# Designing a nanobody against TsaB

The target was TsaB from an unclassified Helicobacter: MNTQQHKCDICLISVSSPILLGIYIDNKLIKKFESIGKTSDILPQLFSEVMNEYCINRVFYANGPGNFSALKLTHIFLQTLSIINNIELFCVDSFYFTKDDFIEAYGRIHFLKENNDIKTIKLESKQNAVFKLPFVLDATRFSNSCFPLYILPATIGV

The starting binder was a nanobody, numbered here sequentially: QVQLQESGGGLVQAGDSLRLSCAASGRSISDYLVGWFRQAPGKEREFVAASGSETEYADSVKGRFTISRNNAKNTVYLQMNSLKPEDTAVYYCVASTIVADIRDIPRSSYAYWGQGTQVTVSS

In silico complex, binder last:
Amino acid sequence: MNTQQHKCDICLISVSSPILLGIYIDNKLIKKFESIGKTSDILPQLFSEVMNEYCINRVFYANGPGNFSALKLTHIFLQTLSIINNIELFCVDSFYFTKDDFIEAYGRIHFLKENNDIKTIKLESKQNAVFKLPFVLDATRFSNSCFPLYILPATIGV
Amino acid sequence: QVQLQESGGGLVQAGDSLRLSCAASGRSISDYLVGWFRQAPGKEREFVAASGSETEYADSVKGRFTISRNNAKNTVYLQMNSLKPEDTAVYYCVASTIVADIRDIPRSSYAYWGQGTQVTVSS
């Protein structure tokens, strides 16, 4: 019985809903998954699905900003996966994956990136960023020093 | 474990409109990617429409059918306009936690299906 698993790279956008995962061979997107379930339930299911068919070499992901619980769970999950399966991790901020100017934080508070600084702003109405997986994976846009980007708003009620 | 029940099918004439409803219970539909598939006699189940991060339609129904959802009523809809005899099928509602290819039948471990509702379009 001959069993072969192709090596692949993964791109993961799990900073909010929906969760997006792309499978890449030779830096080209070959398959993608989408889910609107809870991060803690979905990440193990997605990666189990991928690992049934592929050997994961590198994971490229959005390290924030985004939903704090999603960022924490993503960080813990990927660090554990990296250690267990000898997988390299690379990251970039969430604005790399969207053409929209604002990423929802909570309520009318939004994240904004200006001149490489990420900060918060309150808008008149809720704006939802649309995230998309790149068609071509460009590793030079990512860092190997990956920590969650927890961006806190200014103190409320000054 | 969401449970789905379709309604609104029936016998209509070519050119007529129908609105299918898919009532969900047990869980909120807001946690699921939702879609419609159909199966004509002697044919495989085929993609019709899906509502995920983006809305997708089969080419054969694009411009005539509209998928929508009302999360407060826990219900998914398929508005079918300008019906043709080729649209005759059993229509199935599906809810899924994960979708790999929105146009393919989701894997059974992630998907919940309704019982189906018959739509018959006469000439």

Every structure and binding outcome below was computed, not measured.

## Step 1: L33I, G52N, Y110R

These replacements fell in the binder's CDR1, CDR2 and CDR3 loops, respectively. The starting design had no reliable pose, so its contacts were unknown. With all three introduced, predicted affinity held about steady, and the starting design remained the parent sequence. Ile33 rested against target Ile36, Asn52 hydrogen-bonded to target Glu34, and Arg110 found no consistent partner.

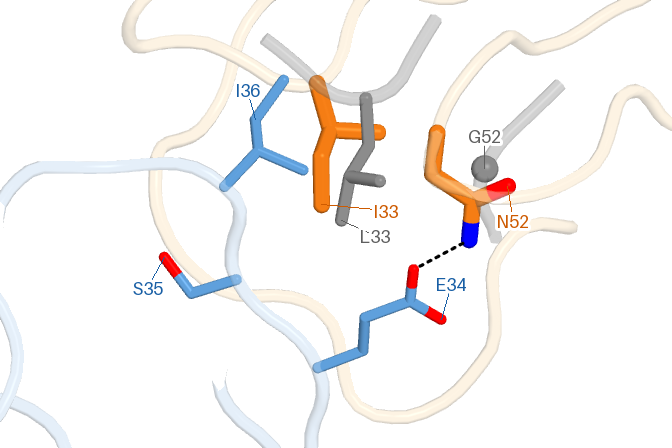
L33I and G52N, with old side chains gray, new ones orange, and target Glu34, Ser35 and Ile36 blue. Here and below, any dashes link polar atoms that lie close in one sampled model; a bond that most other predictions lack is treated as absent in the text.

## Step 2: D31L, V99P

D31L removed a charge from CDR1, and V99P put proline into CDR3. The variant was predicted to bind less tightly than the parent sequence. Its placement was too uncertain to suggest why.

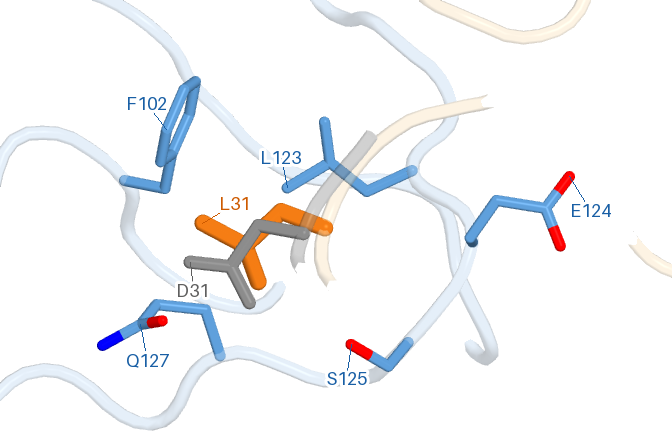
D31L near target Phe102, Leu123 and Glu124, with the old binder superimposed on the new pose.

## Step 3: L33F, I98F

Binder Leu33 and Ile98 both became aromatic. Computed affinity decreased relative to the parent sequence, with no dependable contacts to explain the loss.

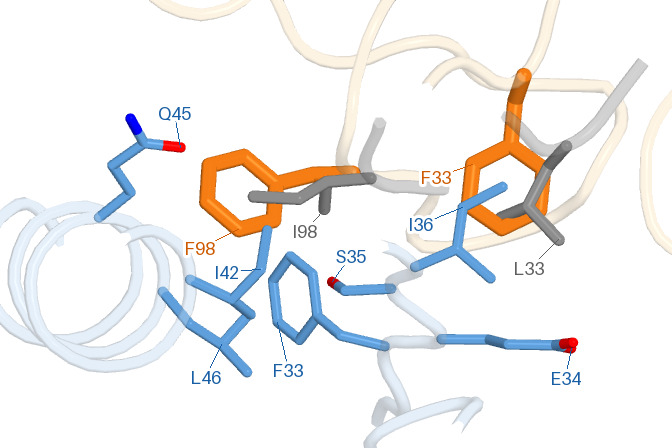
I98F and L33F with target Phe33, Ile36, Ile42 and Leu46.

## Step 4: G52D, S53L

In CDR2, G52D added a negative charge and S53L a hydrophobic side chain. The variant lost predicted affinity, and its position on the target stayed unresolved.

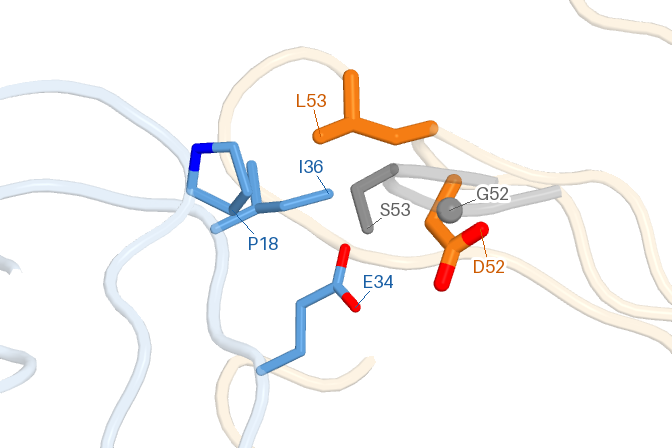
S53L and G52D with target Pro18, Glu34 and Ile36.

## Step 5: S53T, I98L, Y110N

Two conservative replacements, S53T and I98L, accompanied the removal of a ring by Y110N. With these introduced, modelled affinity fell. Again, no trustworthy pose emerged.

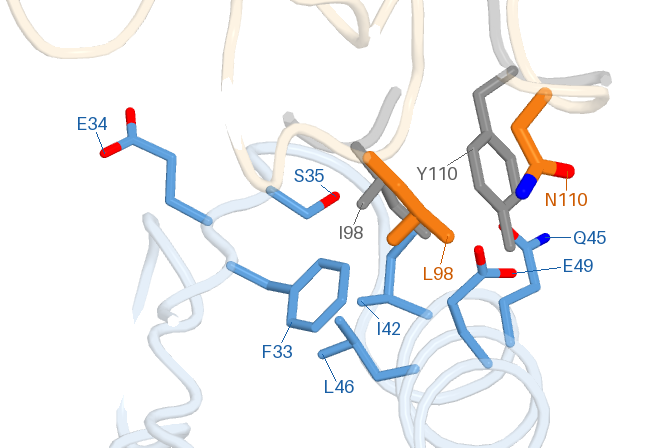
I98L and Y110N with target Phe33, Ile42, Gln45 and Glu49.

## Step 6: T97Q, R107F

Within CDR3, T97Q lengthened a polar side chain and R107F exchanged a charge for a ring. This variant was expected to bind less tightly than the parent sequence, for reasons its uncertain pose left open.

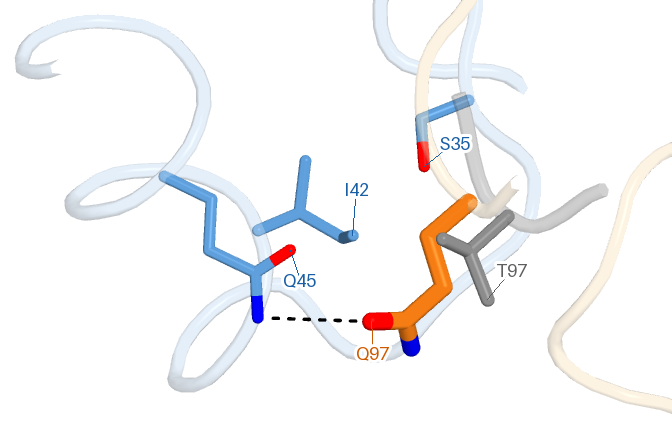
T97Q with target Ser35, Ile42 and Gln45.

## Step 7: D31G, Y32W

D31G removed one CDR1 side chain while Y32W enlarged its neighbour. Predicted affinity decreased relative to the parent sequence, and no contacts could be assigned.

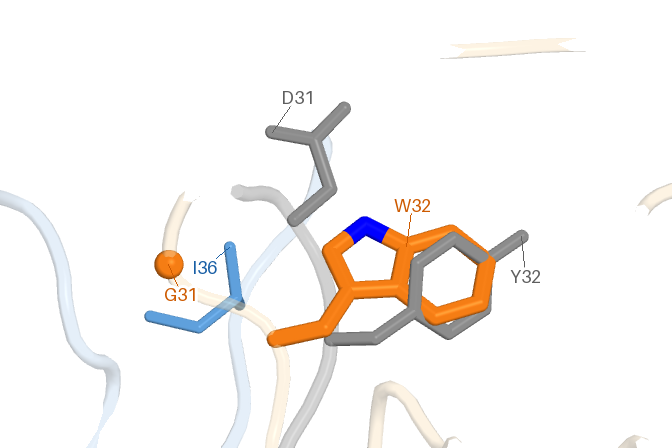
D31G and Y32W with target Ile36, the old binder overlaid on the new pose.

## Step 8: L33F, I98S

L33F returned, now paired with a small polar residue at binder position 98. The variant lost computed affinity and could not be placed reliably.

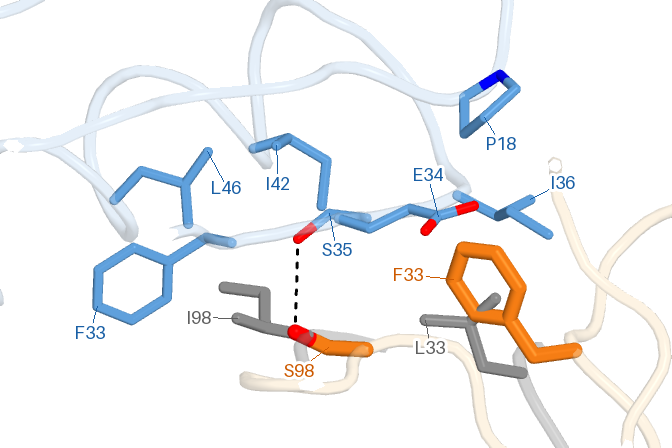
I98S and L33F with target Phe33, Ile36, Ile42 and Leu46.

## Step 9: V99P, Y110D

V99P constrained the CDR3 backbone, and Y110D added an acid. With both introduced, predicted affinity fell, without a clear structural cause. No replacement had yet been carried forward.

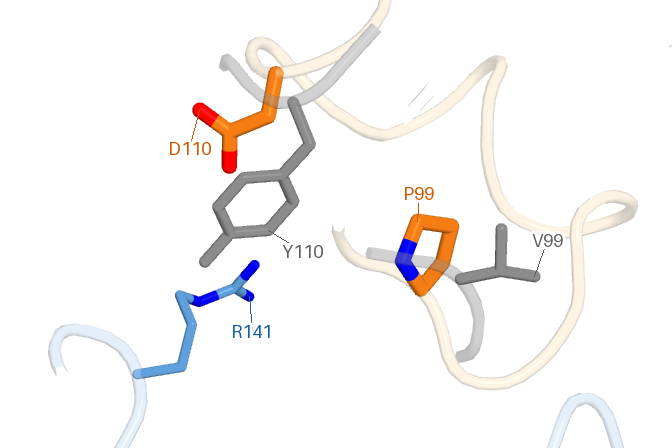
V99P and Y110D with target Arg141, the old binder overlaid on the new pose.

## Step 10: D31L, Y32I

Binder Asp31 and Tyr32, whose contacts were unknown, both became aliphatic. The variant was predicted to bind far more tightly and became the parent sequence.

The binder now had a defined pose, with Leu31 against target Gly37 and Lys38, and Ile32 grazing target Ile36. Leucine plausibly suited the exposed glycine backbone and the hydrocarbon stem of lysine. However, D31L had not helped alongside V99P in step 2, and neither replacement here was tested alone.

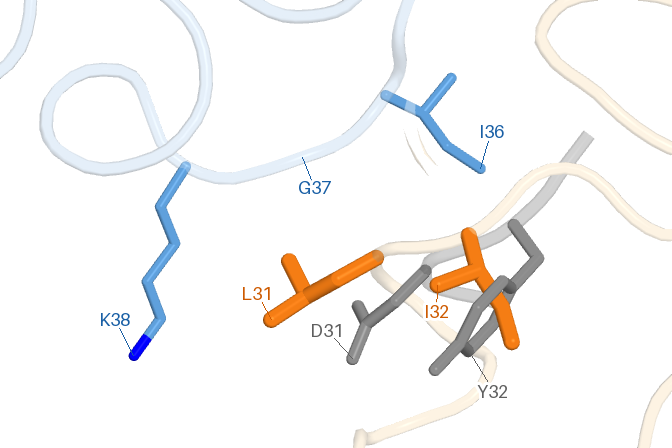
D31L and Y32I with target Ile36, Gly37 and Lys38.

## Step 11: Y110Q, A111K

These replacements changed binder Tyr110, which lay against target Gln45, and Ala111, which had no stable contact. Modelled affinity decreased relative to the parent sequence. Gln110 only brushed Gln45, and Lys111 found no partner. Lost packing or the added charge may have been responsible.

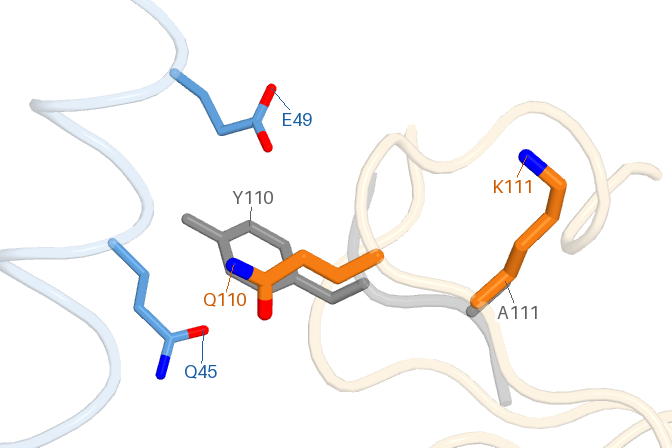
Y110Q and A111K with target Gln45 and Glu49.

## Step 12: L33Y, Y110Q

L33Y replaced a leucine touching target Glu34 and Ile36, while Y110Q again removed the ring beside target Gln45. The variant gained predicted affinity, and both replacements entered the parent sequence.

Tyr33 lay along target Glu34, Ser35 and Ile36, hydrogen-bonding to Glu34 and to the backbone of the other two. Gln110 again made little contact. Tyrosine's pairing of a broad ring with a hydroxyl offered a likely explanation, although L33Y was not isolated.

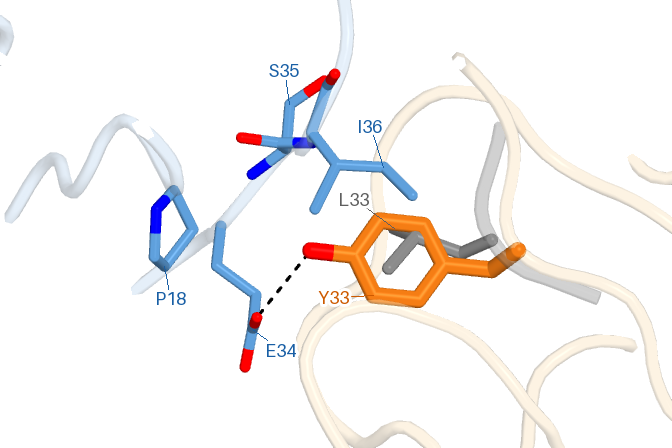
L33Y with target Pro18, Glu34, Ser35 and Ile36.

## Step 13: G52V, V99H, A100Q

All three binder residues grew. Gly52 had skimmed target Ile36, Val99 had met target Glu34 through packing and a hydrogen bond between backbones, and Ala100 had touched target Phe33. With these replacements introduced, predicted affinity fell sharply. The defined pose was lost, perhaps because larger side chains crowded the target strand.

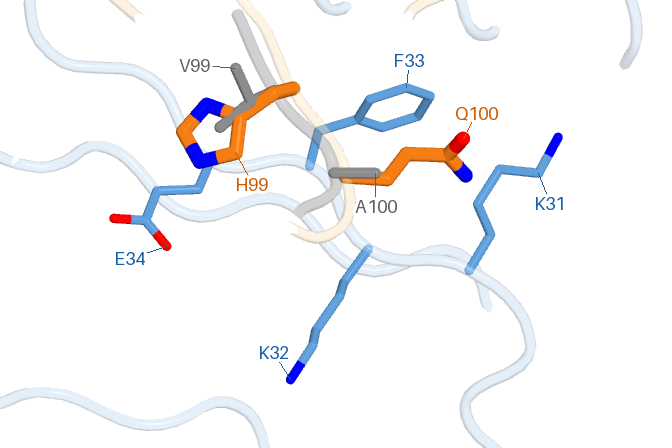
V99H and A100Q with target Lys32, Phe33 and Glu34.

## Step 14: Y33L, T97V

Y33L removed the tyrosine bonded to target residues 34 to 36. T97V changed a threonine that had a hydrogen bond to target Gln45 and a backbone hydrogen bond with target Ser35. The variant was expected to bind less tightly than the parent sequence.

Leu33 touched only Ile36, Val97 kept only the backbone bond, and binder Val99 lost its packing against Glu34. Removing both hydroxyls probably loosened the fit.

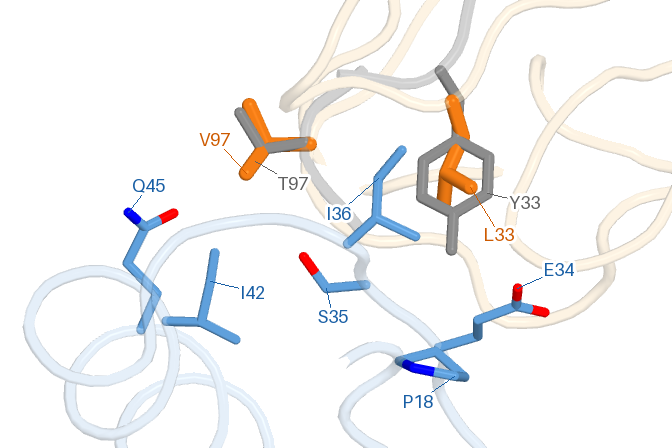
Y33L and T97V with target Glu34, Ser35, Ile36 and Gln45.

## Step 15: Y33R, A100Q

Arginine replaced the tyrosine lying along target Glu34 to Ile36, and glutamine replaced the alanine against target Phe33. Computed affinity decreased greatly relative to the parent sequence, and no reliable pose remained. Both this step and step 13 included A100Q, which made it suspect, but losing the tyrosine could also explain the drop.

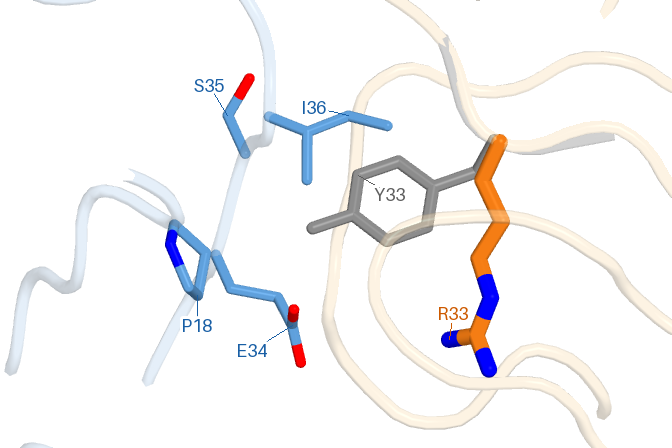
Y33R with target Glu34, Ser35 and Ile36, the variant superimposed on the earlier design's pose.

## Step 16: S53Q, S109I

Two binder serines were replaced: Ser53 touched target Pro18 and hydrogen-bonded to Glu34, while Ser109 hydrogen-bonded to target Glu49. The variant lost predicted affinity.

Gln53 only grazed target Ser17, Pro18 and Ile36, and Ile109 leaned on target Phe33 and Glu49. The new packing apparently did not repay the lost serine contacts.

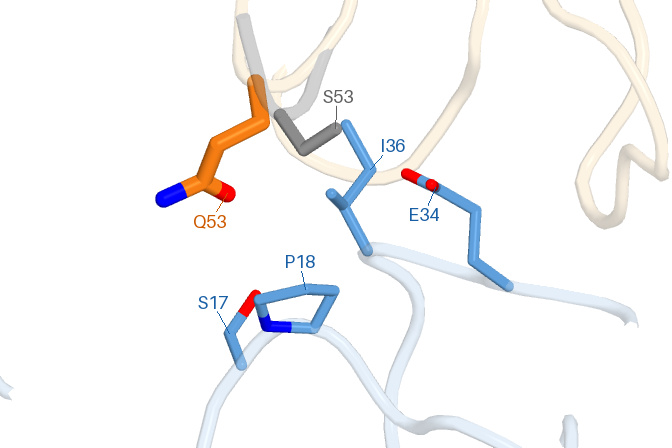
S53Q with target Ser17, Pro18, Glu34 and Ile36.

## Step 17: S96A, S108A, S109P

Of these three CDR3 serines, only Ser109 had a steady contact, its hydrogen bond to target Glu49. With the replacements introduced, modelled affinity rose, and all three joined the parent sequence.

Pro109 sat against target Phe33 and Glu49, while neither alanine engaged the target. Ile109 had reached the same partners in step 16, so contacts alone did not explain the gain. Proline and the alanines may have favored a suitable loop shape.

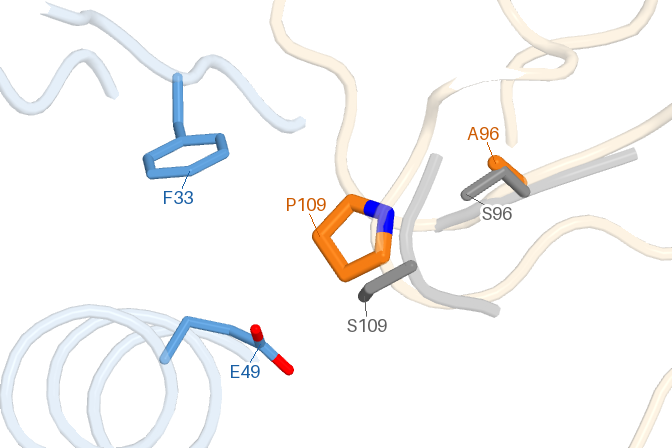
S109P and S96A with target Phe33 and Glu49.

## Step 18: I32L, Y33F, S53V

I32L altered a residue that skimmed target Ile36, while Y33F and S53V took the hydroxyls from two hydrogen-bonding partners of target Glu34. The variant was predicted to bind less tightly than the parent sequence.

Leu32 still skimmed Ile36, binder Phe33 still covered target residues 34 to 36, and Val53 touched target Pro18. However, the hydrogen bonds from positions 33 and 53 disappeared, as did binder Val99's packing against Glu34. Similar shape seemed insufficient without the polar groups.

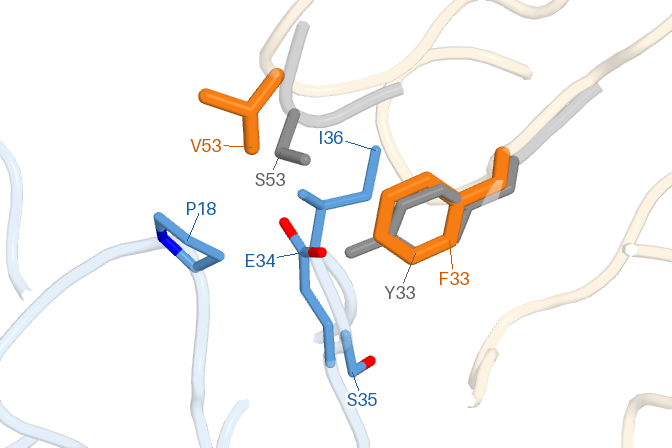
Y33F and S53V with target Pro18, Glu34, Ser35 and Ile36.

## What this target wants from a binder

The best design came from step 17 and carried D31L, Y32I, L33Y, S96A, S108A, S109P and Y110Q. Its predicted binding was far better than that of the starting design, and its interface was confidently modelled.

Final sequence: QVQLQESGGGLVQAGDSLRLSCAASGRSISLIYVGWFRQAPGKEREFVAASGSETEYADSVKGRFTISRNNAKNTVYLQMNSLKPEDTAVYYCVAATIVADIRDIPRAPQAYWGQGTQVTVSS

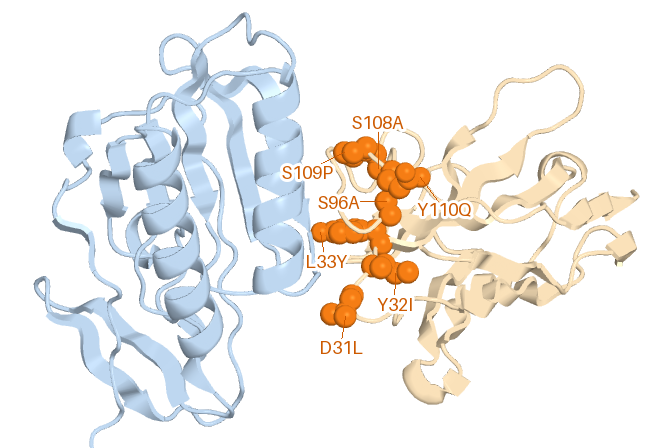
The final complex, with the target pale blue, the binder pale orange and the changed side chains as orange spheres.

The predictions favored a binder centred on the target strand around Glu34. Tyrosine at binder position 33 and serine at 53 supplied hydrogen bonds there, while Thr97 and Val99 added backbone bonds.

Around this polar centre, they favored nonpolar side chains. Binder Leu31 met the target loop at Gly37 and Lys38, and Ile98 lay between target Phe33 and the helix residues Ile42, Gln45 and Leu46. Binder Ala100 and Pro109 also rested on Phe33.

The predictions disfavored variants that stripped hydroxyls from binder positions 33, 53 and 97, and especially those combining a larger residue at 100 with bulk at 52 and 99 or with arginine at 33. Because every step changed several residues, each single-position preference remained an inference.